# Designing a minibinder against Cohnella FlgN

The site on the flagellar protein FlgN from Cohnella posed a problem of mixed chemistry. Its helices carried leucines and valines interspersed with asparagines, glutamates and arginines, so a binder had to cover nonpolar surface without stripping water from polar groups and leaving them unpartnered.

Target sequence: MAIKELFRTMELLQEQHEALIELGEQKREAVVRNEVSRLPELTTKESRLLRLVQEAEQARQKAVAQYCVSKGVAANPGMSMSSLVRLETNVGDKVRLEELGNRLVETVSRLSALNEQNLELLRQAVDFNEFTIGLLTGSEDQDVVYKPPANYNGYGAGARMFDSRA

Starting minibinder, 68 residues: MSFKEELEKYARENGLDPEEFVGEVKAGIEYLNKIIKIMLDPDAPKEQYPEILEEMRRNGLVPALFDQ

Co-folded model of the target and the binder:
């Protein structure tokens, strides 16, 4: 059943984001306790897990498209969570979709906040220096303009499953 | 001993340049933070992940120790 594959991919993404949070918490502990030998391993695990998240998100988008077809609508791998909930007629499945979607949004928001805290903690712990900034923005000092498009937008494939209705 | 000094000690024990390694640790964490922010953006094109990763590798923003 197409809805069951969608549930499976969303539960997988949830588990993966929870694992990223655990790794992020371990990084914070390592910095606070000066356990620097843990950082290479933790970062490698995070990088590997991010690849798995990308794969799971692709699987989720495929499941959404297959679900749309099963409901007699055009395949739309980018259909919002609120649209999916409205499309589903089974009350139990509708509640499950909404719960999974809300839980995932909350988990991803926690992860984002933790990552920002970790970056600030690391900056303080190693006196974030001009060398590192120079690698990212060395063009700016040499007048190579950091020229992102005027319409800066952050990117995150996982967030596409959420209807961010204003 | 400060966190930076511990990183430098770890680098020396593993045959790495201490200053370069400290920079790579900072870059690796910034790289992961950027990738996670991209994951959170509802408008992000899926095909951008590989290109962003490769661009960061070419610019030295992905340390060899953290290579995927």
């Amino acid at each position: 059943m197409a809805i069951k594959e969608l549930f499976r991919t969303m539960e997988l993404l949830q588990e993966q984001h929870e694992a990223l949070i655990e790794l992020g918490e371990q990084k914070r502990e390592a910095v606070v306790r000066n356990e620097v030998s843990r950082l290479p391993e933790l970062t490698t695990k995070e990088s590997r897990l991010l690849r798995l998240v990308q794969e799971a998100e692709q699987a989720r988008q495929k499941a959404v498209a297959q679900y749309c077809v099963s409901k007699g609508v055009a395949a739309n791998p980018g259909m919002s969570m609120s649209s999916l909930v409205r499309l589903e007629t089974n009350v139990g499945d509708k509640v499950r979709l909404e719960e999974l979607g809300n839980r995932l949004v909350e988990t991803v928001s926690r992860l984002s906040a933790l990552n920002e805290q970790n970056l600030e903690l690391l900056r303080q712990a190693v006196d974030f220096n001009e060398f590192t900034i120079g690698l990212l923005t060395g063009s700016e000092d040499q007048d190579v303009v950091y020229k992102p498009p005027a319409n800066y937008n952050g990117y995150g494939a996982g967030a596409r499953m959420f209807d961010s209705r204003a | 001993m400060s966190f930076k000094e511990e990183l430098e000690k770890y680098a020396r024990e593993n045959g790495l340049d201490p200053e370069e390694f400290v920079g790579e640790v900072k870059a690796g964490i910034e790289y992961l933070n950027k990738i996670i922010k991209i994951m959170l953006d509802p408008d992000a094109p899926k095909e951008q992940y590989p290109e962003i990763l490769e661009e960061m590798r070419r610019n030295g923003l992905v340390p060899a120790l953290f290579d995927q």

All structures and binding outcomes described here came from computation, not measurement. Each mutant carried substitutions in the binder and was compared with the running best, which was initially the starting design.

## The binder's first helix

According to the prediction, the mutant carrying F3W and I36M bound FlgN less well than the running best. Tryptophan enlarged the ring at position 3, and methionine replaced a branched side chain in the second helix with a flexible one. Neither design could be placed reliably on the target, so no contact explained the loss.

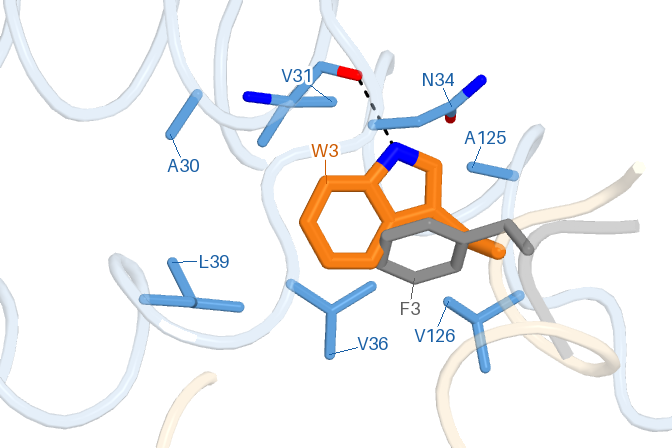
F3W, with the old binder laid onto the new pose, showing the old side chain in gray, the new one in orange and target residues including Val31, Val36 and Leu39 in blue. Throughout, dashed lines are the polar contacts of just the one model drawn; the discussion ignores those that don't recur across predictions.

For F3L, K37D, D41N and Y49F together, the predicted consequence for complex formation was little or no difference. The set removed an aromatic ring and reversed a charge, among other changes, but with both placements uncertain the tie said little about any one position. The starting design was kept.

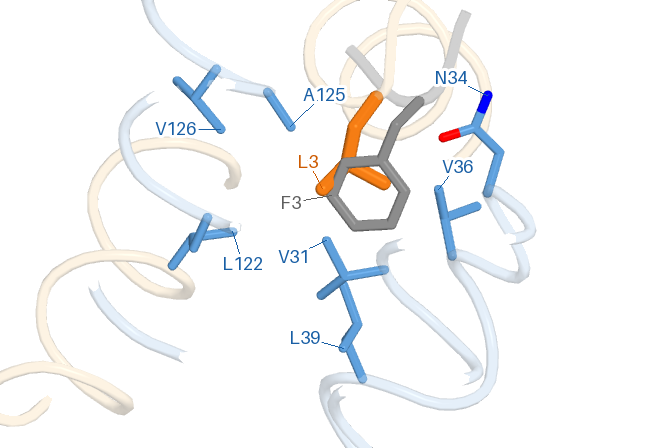
F3L beside target Val31, Val36, Leu39 and Leu122.

The calculation placed F3Y, A44F and Y49F below the running best. This mutant added a hydroxyl at position 3, removed one at position 49 and put a large ring in a loop. Its binding geometry was also unresolved, leaving the cause open.

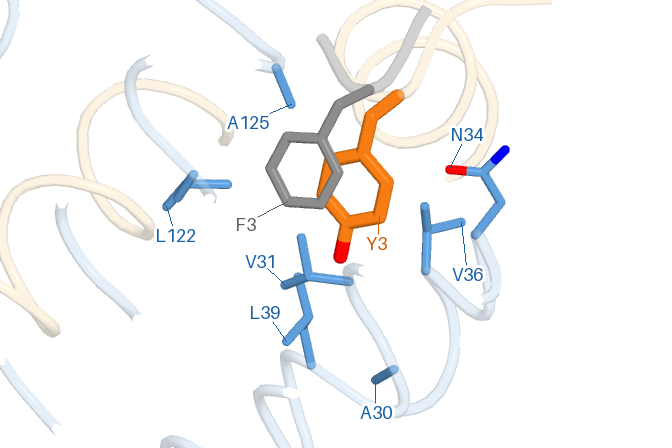
F3Y near target Val31, Asn34 and Leu39, with the old binder laid onto the new pose.

F3L with A44E was predicted to reduce affinity relative to the running best. Again there were no trustworthy contacts to compare. Leu3 had now appeared in both a tie and a loss, suggesting that the accompanying substitutions mattered.

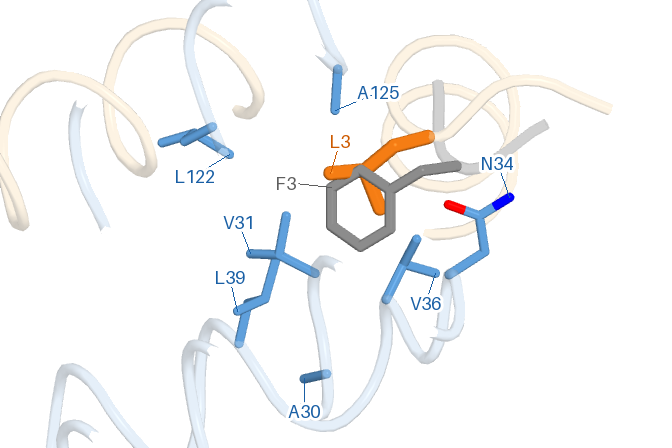
F3L among target Ala30, Val31, Leu39 and Ala125.

With E6R and I29A, computed affinity increased, and this mutant became the running best. The binder now had a credible position, with Arg6 lying against target Asn34 and Val36 and Ala29 just grazing target Leu119 and Leu122. Arginine's long chain may have suited that partly polar, partly nonpolar patch, or the smaller alanine may have let the second helix settle. The two effects were not separated.

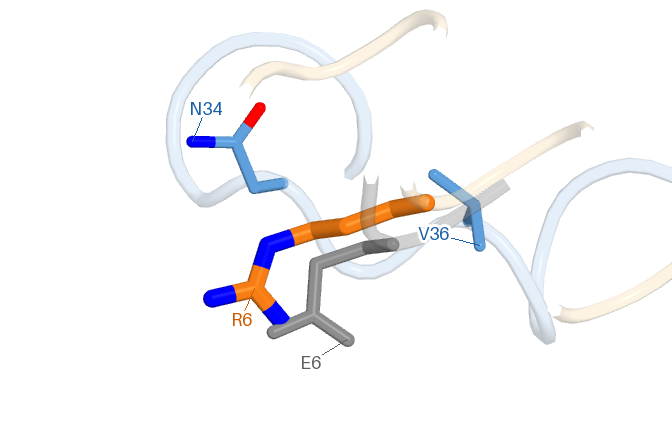
E6R beside target Asn34 and Val36.

Grafting F3L, E8R, Y10F and L32Q onto the running best loosened its predicted grip, and the placement became uncertain again. Binder Phe3 had occupied a largely nonpolar pocket formed by target Val31, Asn34, Val36, Leu39, Leu122, Ala125 and Val126. Binder Tyr10 had rested on target Ser37 and Pro40, and Leu32 on target Leu50 and Asn115, while Glu8 had no lasting partner. Leucine may have filled the pocket less fully than phenylalanine, though its earlier tie cautioned against blaming it alone.

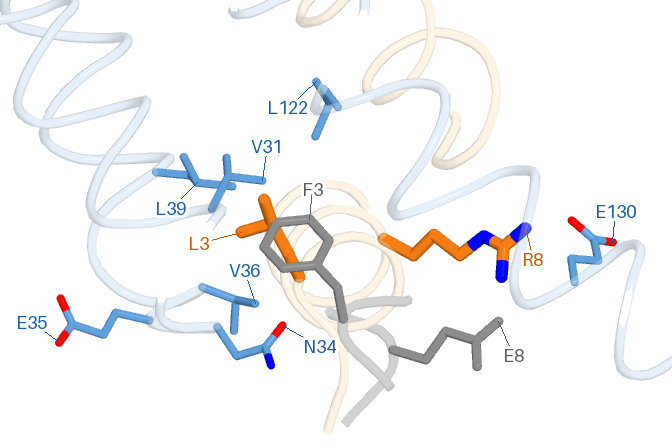
F3L and E8R laid onto the earlier design's pose, with target Val31, Glu35, Leu39 and Glu130.

According to the prediction, the L7P, K37E, I52R and L53K mutant bound far worse than the running best, with no dependable binding mode. Binder Leu7 had touched target Val36, and proline there probably disturbed the helix. Binder Lys37 had formed a salt bridge with target Glu116, which a glutamate would tend to repel. Binder Ile52 and Leu53 had made no persistent target contact, so any harm from charging them may have come through the binder's own fold.

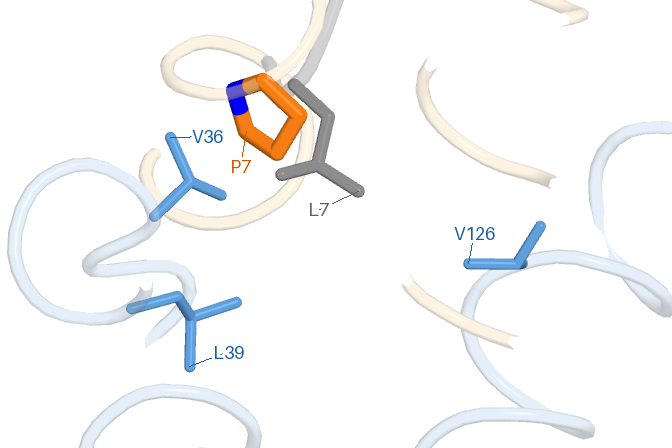
L7P laid onto the earlier design's pose, near target Val36, Leu39 and Val126.

## The second helix and its flanking contacts

For Y10Q, E30Y, Y49L and L53R, the modelled consequence was a large loss in binding, and the complex was no longer well defined. Y10Q removed the ring that had covered target Ser37 and Pro40. E30Y removed a glutamate that had leaned on target Leu119 and paired with target Arg123. Either could have been costly. Binder Tyr49 and Leu53 had no regular target partners at this stage.

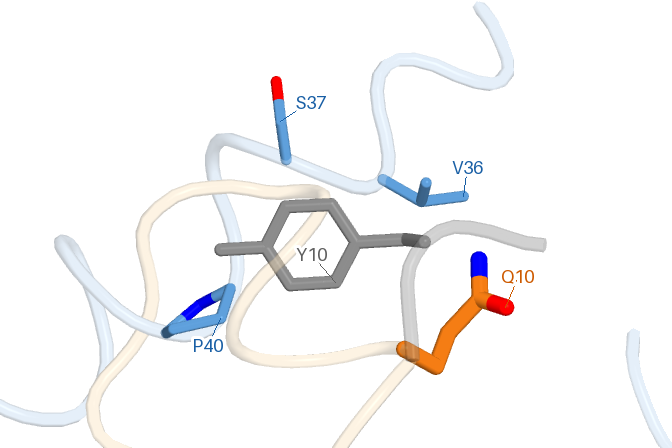
Y10Q laid onto the earlier design's pose, beside target Val36, Ser37 and Pro40.

The calculation put V25F with I36R far below the running best and found no convincing placement. Binder Val25 had met target Leu122, and Ile36 had met target Leu111 and Ser112. Phenylalanine may have crowded the first contact, while arginine brought length and charge to a spot that had held a compact hydrocarbon.

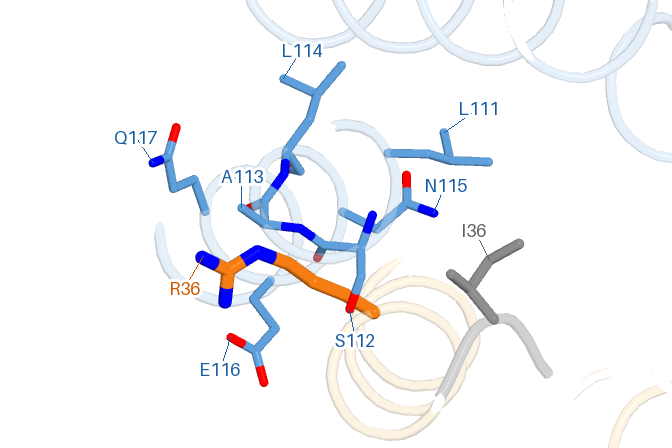
I36R laid onto the earlier design's pose, near target Leu111, Ser112 and Asn115.

K37A with F66K was predicted to roughly preserve the affinity of the running best and was not carried forward. The binder shifted, and Ala37 gave up the salt bridge to target Glu116. Position 66 had no consistent contact before or after. The bridge therefore seemed dispensable here, unless the other substitution or the shift compensated for it.

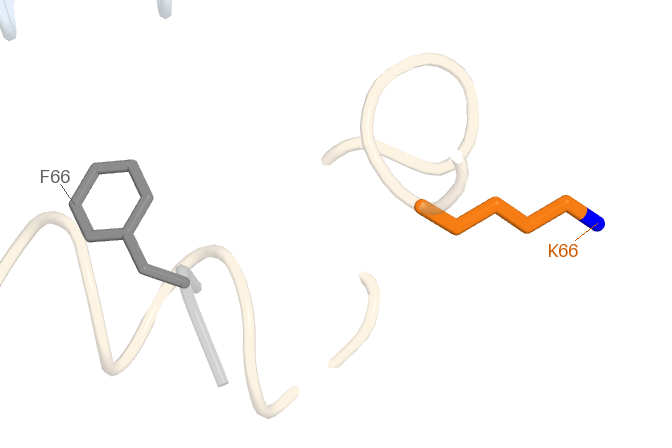
F66K, with the old binder laid onto the new pose and no target residue close enough to be drawn.

The expected affinity of the S2T, F3L and Y10F mutant decreased, and its position became unreliable. Binder Ser2 had touched target Asn129, Phe3 had filled the pocket around target Leu39, and Tyr10 had lain on target Ser37 and Pro40. All three substitutions were chemically mild. F3L and Y10F had now appeared together in two losses, pointing tentatively to the ring at position 3 or the hydroxyl at position 10.

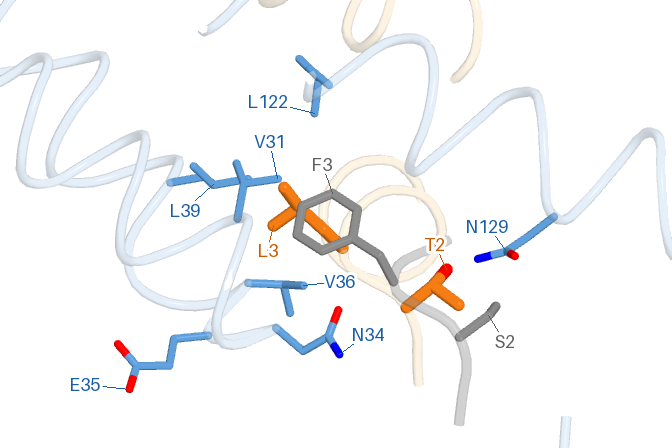
F3L and S2T laid onto the earlier design's pose, with target Val31, Leu39, Leu122 and Asn129.

Grafting L32S and V62M onto the running best improved its modelled grip, and both were kept. Binder Leu32 had sat against target Leu50 and Asn115, whereas Ser32 formed a hydrogen bond to target Glu46. The binder moved, and its Ile36 gained contact with target Asn115. Neither valine nor methionine at position 62 engaged the target steadily. A small hydroxyl finding a carboxylate was thus the more visible explanation, although it was never tested alone.

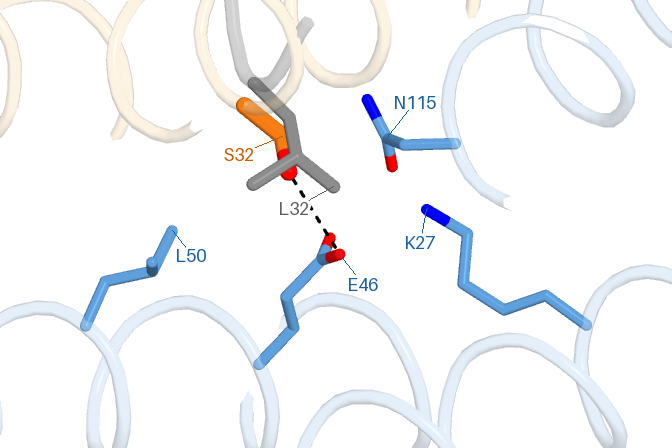
L32S among target Lys27, Glu46, Leu50 and Asn115.

According to the prediction, the I35V, I36L and D41E mutant bound far worse than this new running best, and it could not be positioned with confidence. Binder Ile35 had contacted target Leu50, and Ile36 had fitted against target Leu111, Ser112 and Asn115, while Asp41 had no stable partner. Both replacements in the helix were still hydrophobic, so reach and branching may have mattered as well as oiliness.

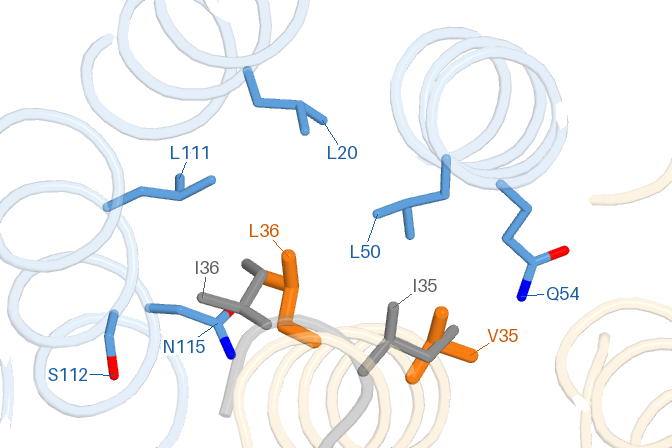
I36L and I35V near target Leu50, Leu111, Ser112 and Asn115.

For R6H with N33K, the computed consequence for complex formation was a large loss, with no clear binding geometry. Histidine lacked the reach of binder Arg6, which had spanned target Asn34 and Val36. Binder Asn33 had hydrogen-bonded to target Asn115 and Glu116 and touched target Leu119. Lysine might seem a natural partner for that glutamate, but it may have been too long for such close polar contacts.

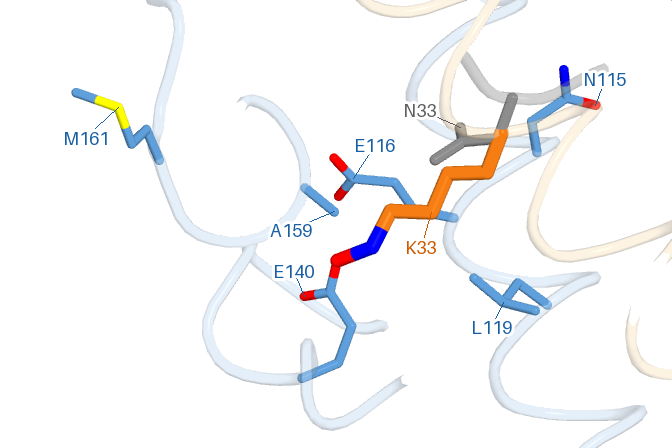
N33K beside target Asn115, Glu116 and Leu119.

The calculation placed E30L with D41E far below the running best, again without a reliable complex. Leucine could in principle have kept binder Glu30's contact with target Leu119, but not its salt bridge to target Arg123. Both replacements of Glu30 had now accompanied large losses, suggesting that the charge was useful. However, D41E had also appeared in two large losses, so it could not be cleared, even though binder Asp41 had no lasting target contact.

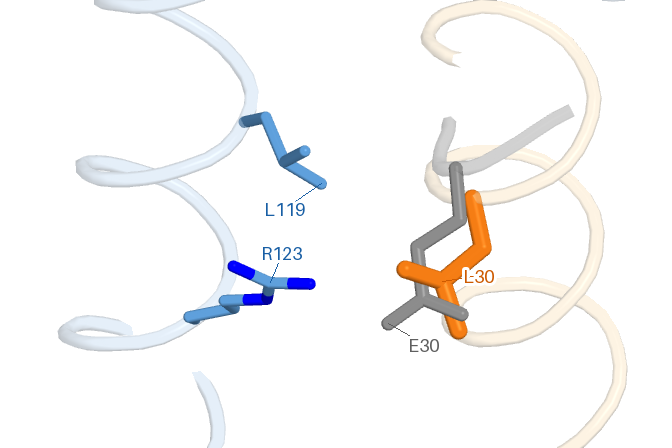
E30L laid onto the earlier design's pose, beside target Leu119 and Arg123.

S2T, N33T and F66D together were predicted to enhance affinity, and the mutant became the running best. In place of Asn33's contacts, binder Thr33 hydrogen-bonded to the backbone of target Asn115 and rested against target Glu116. As the binder shifted, its Ser32 gained a hydrogen bond to target Asn115 and its Leu61 backbone gained one to target Ser47, while Ile36 lost touch with target Asn115.

By now position 2 had no steady partner as either serine or threonine, and Asp66 gave up Phe66's glancing contact with target Ser47. The rearranged hydrogen bonds plausibly helped, but no single substitution could be credited.

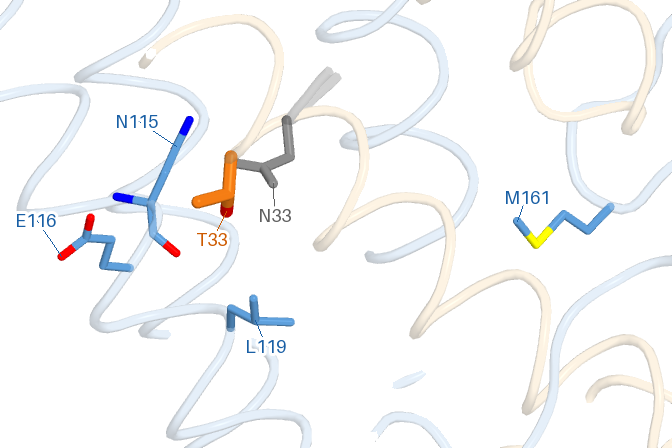
N33T with target Asn115, Glu116, Leu119 and Met161.

## The target face around Leu50

With E8R and I35F, predicted affinity decreased sharply. Binder Ile35 had touched only target Leu50, whereas Phe35 also reached target Val53 and Gln54. The binder shifted, however, and its Phe3 lost contact with target Val126. Binder Tyr49 gained contact with target Glu57 but lost both its contact with target Val53 and its hydrogen bond to the backbone of target Leu50. Those losses may have outweighed the ring's wider coverage. Position 8 had no steady target contact in either form, although an indirect effect of its charge reversal remained possible.

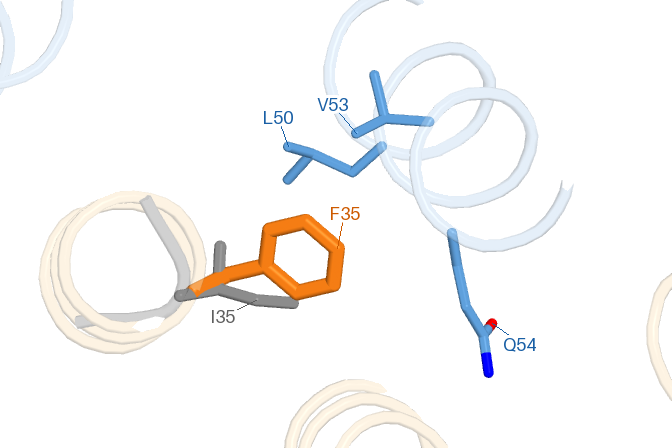
I35F against target Leu50, Val53 and Gln54.

Grafting G28S, I35F, Y49L and L65D onto the running best greatly improved its predicted grip, and all four were kept. Binder Phe35 again covered target Leu50, Val53 and Gln54, the residues Tyr49 had engaged, while the smaller Leu49 lay against target Glu57. Binder Asp65 turned leucine's simple contact with target Arg51 into a salt bridge. Ser28 brushed target Thr43, Glu46 and Ser47, where glycine had held nothing.

Elsewhere, binder Leu16 and Val25 gained contacts with target Ala159 and Met161, respectively, and Thr33 moved its packing from target Glu116 to Asn115. Since Phe35 touched the same residues in a large loss and a large gain, its context evidently mattered. One reading was that two rings had competed for one patch until Y49L made room, but the new salt bridge, Ser28 or the absence of E8R could also have accounted for the difference.

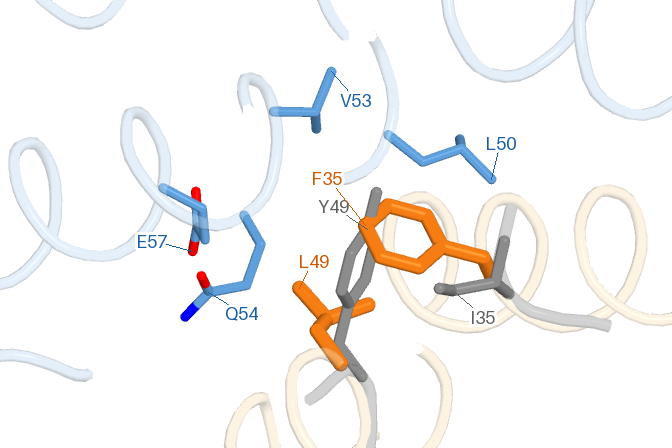
Y49L and I35F beside target Leu50, Val53, Gln54 and Glu57.

## The whole interface

That mutant was the best design overall, with a confidently modelled interface and far better predicted binding than the start. It carried S2T, E6R, G28S, I29A, L32S, N33T, I35F, Y49L, V62M, L65D and F66D.

Final sequence: MTFKERLEKYARENGLDPEEFVGEVKASAEYSTKFIKIMLDPDAPKEQLPEILEEMRRNGLMPADDDQ

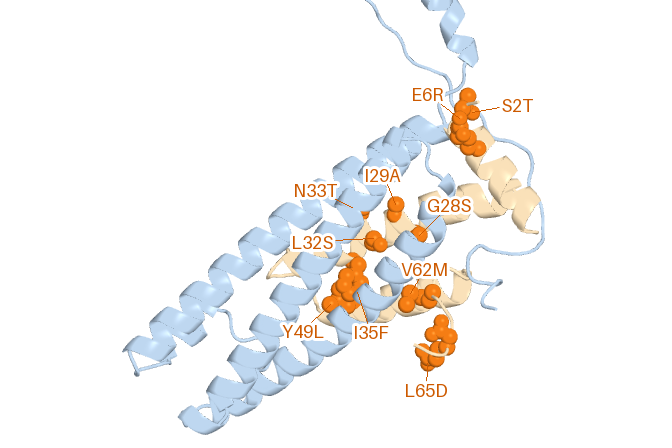
The final complex, with the target in pale blue, the binder in pale orange and the side chains that differ from the start as orange spheres.

The predictions favored nonpolar contacts of the right shape at several places along the site. Binder Phe3 filled the pocket around target Val31, Leu39 and Leu122, with Arg6, Leu7 and Tyr10 gathered around target Val36. Binder Val25 met target Leu122 and Met161, and Ile36 met target Leu111. The patch around target Leu50 accepted Phe35 in a design that also had leucine at position 49.

Between these contacts, the favored binder side chains were small: Ser28, Ala29, and the hydrogen-bonding Ser32 and Thr33, which faced target Glu46 and Asn115, respectively. Complementary charges completed the interface. Binder Glu30 paired with target Arg123, Lys26 with target Asp127, and Asp65 with target Arg51. Binder Asp66, unpartnered when introduced, reached target Arg48 and Arg165 in the final model, while the bridge from Lys37 to target Glu116 appeared optional.

Because every mutant combined substitutions, the cautions were also inferences. The predictions weighed against replacing binder Phe3, putting proline in the first helix, removing the acid at position 30, adding bulk at position 25, placing long cations at positions 33 or 36, and pairing Phe35 with Tyr49. Even mutants with conservative replacements of Ile36 fared worse, so the predictions favored keeping its branched shape.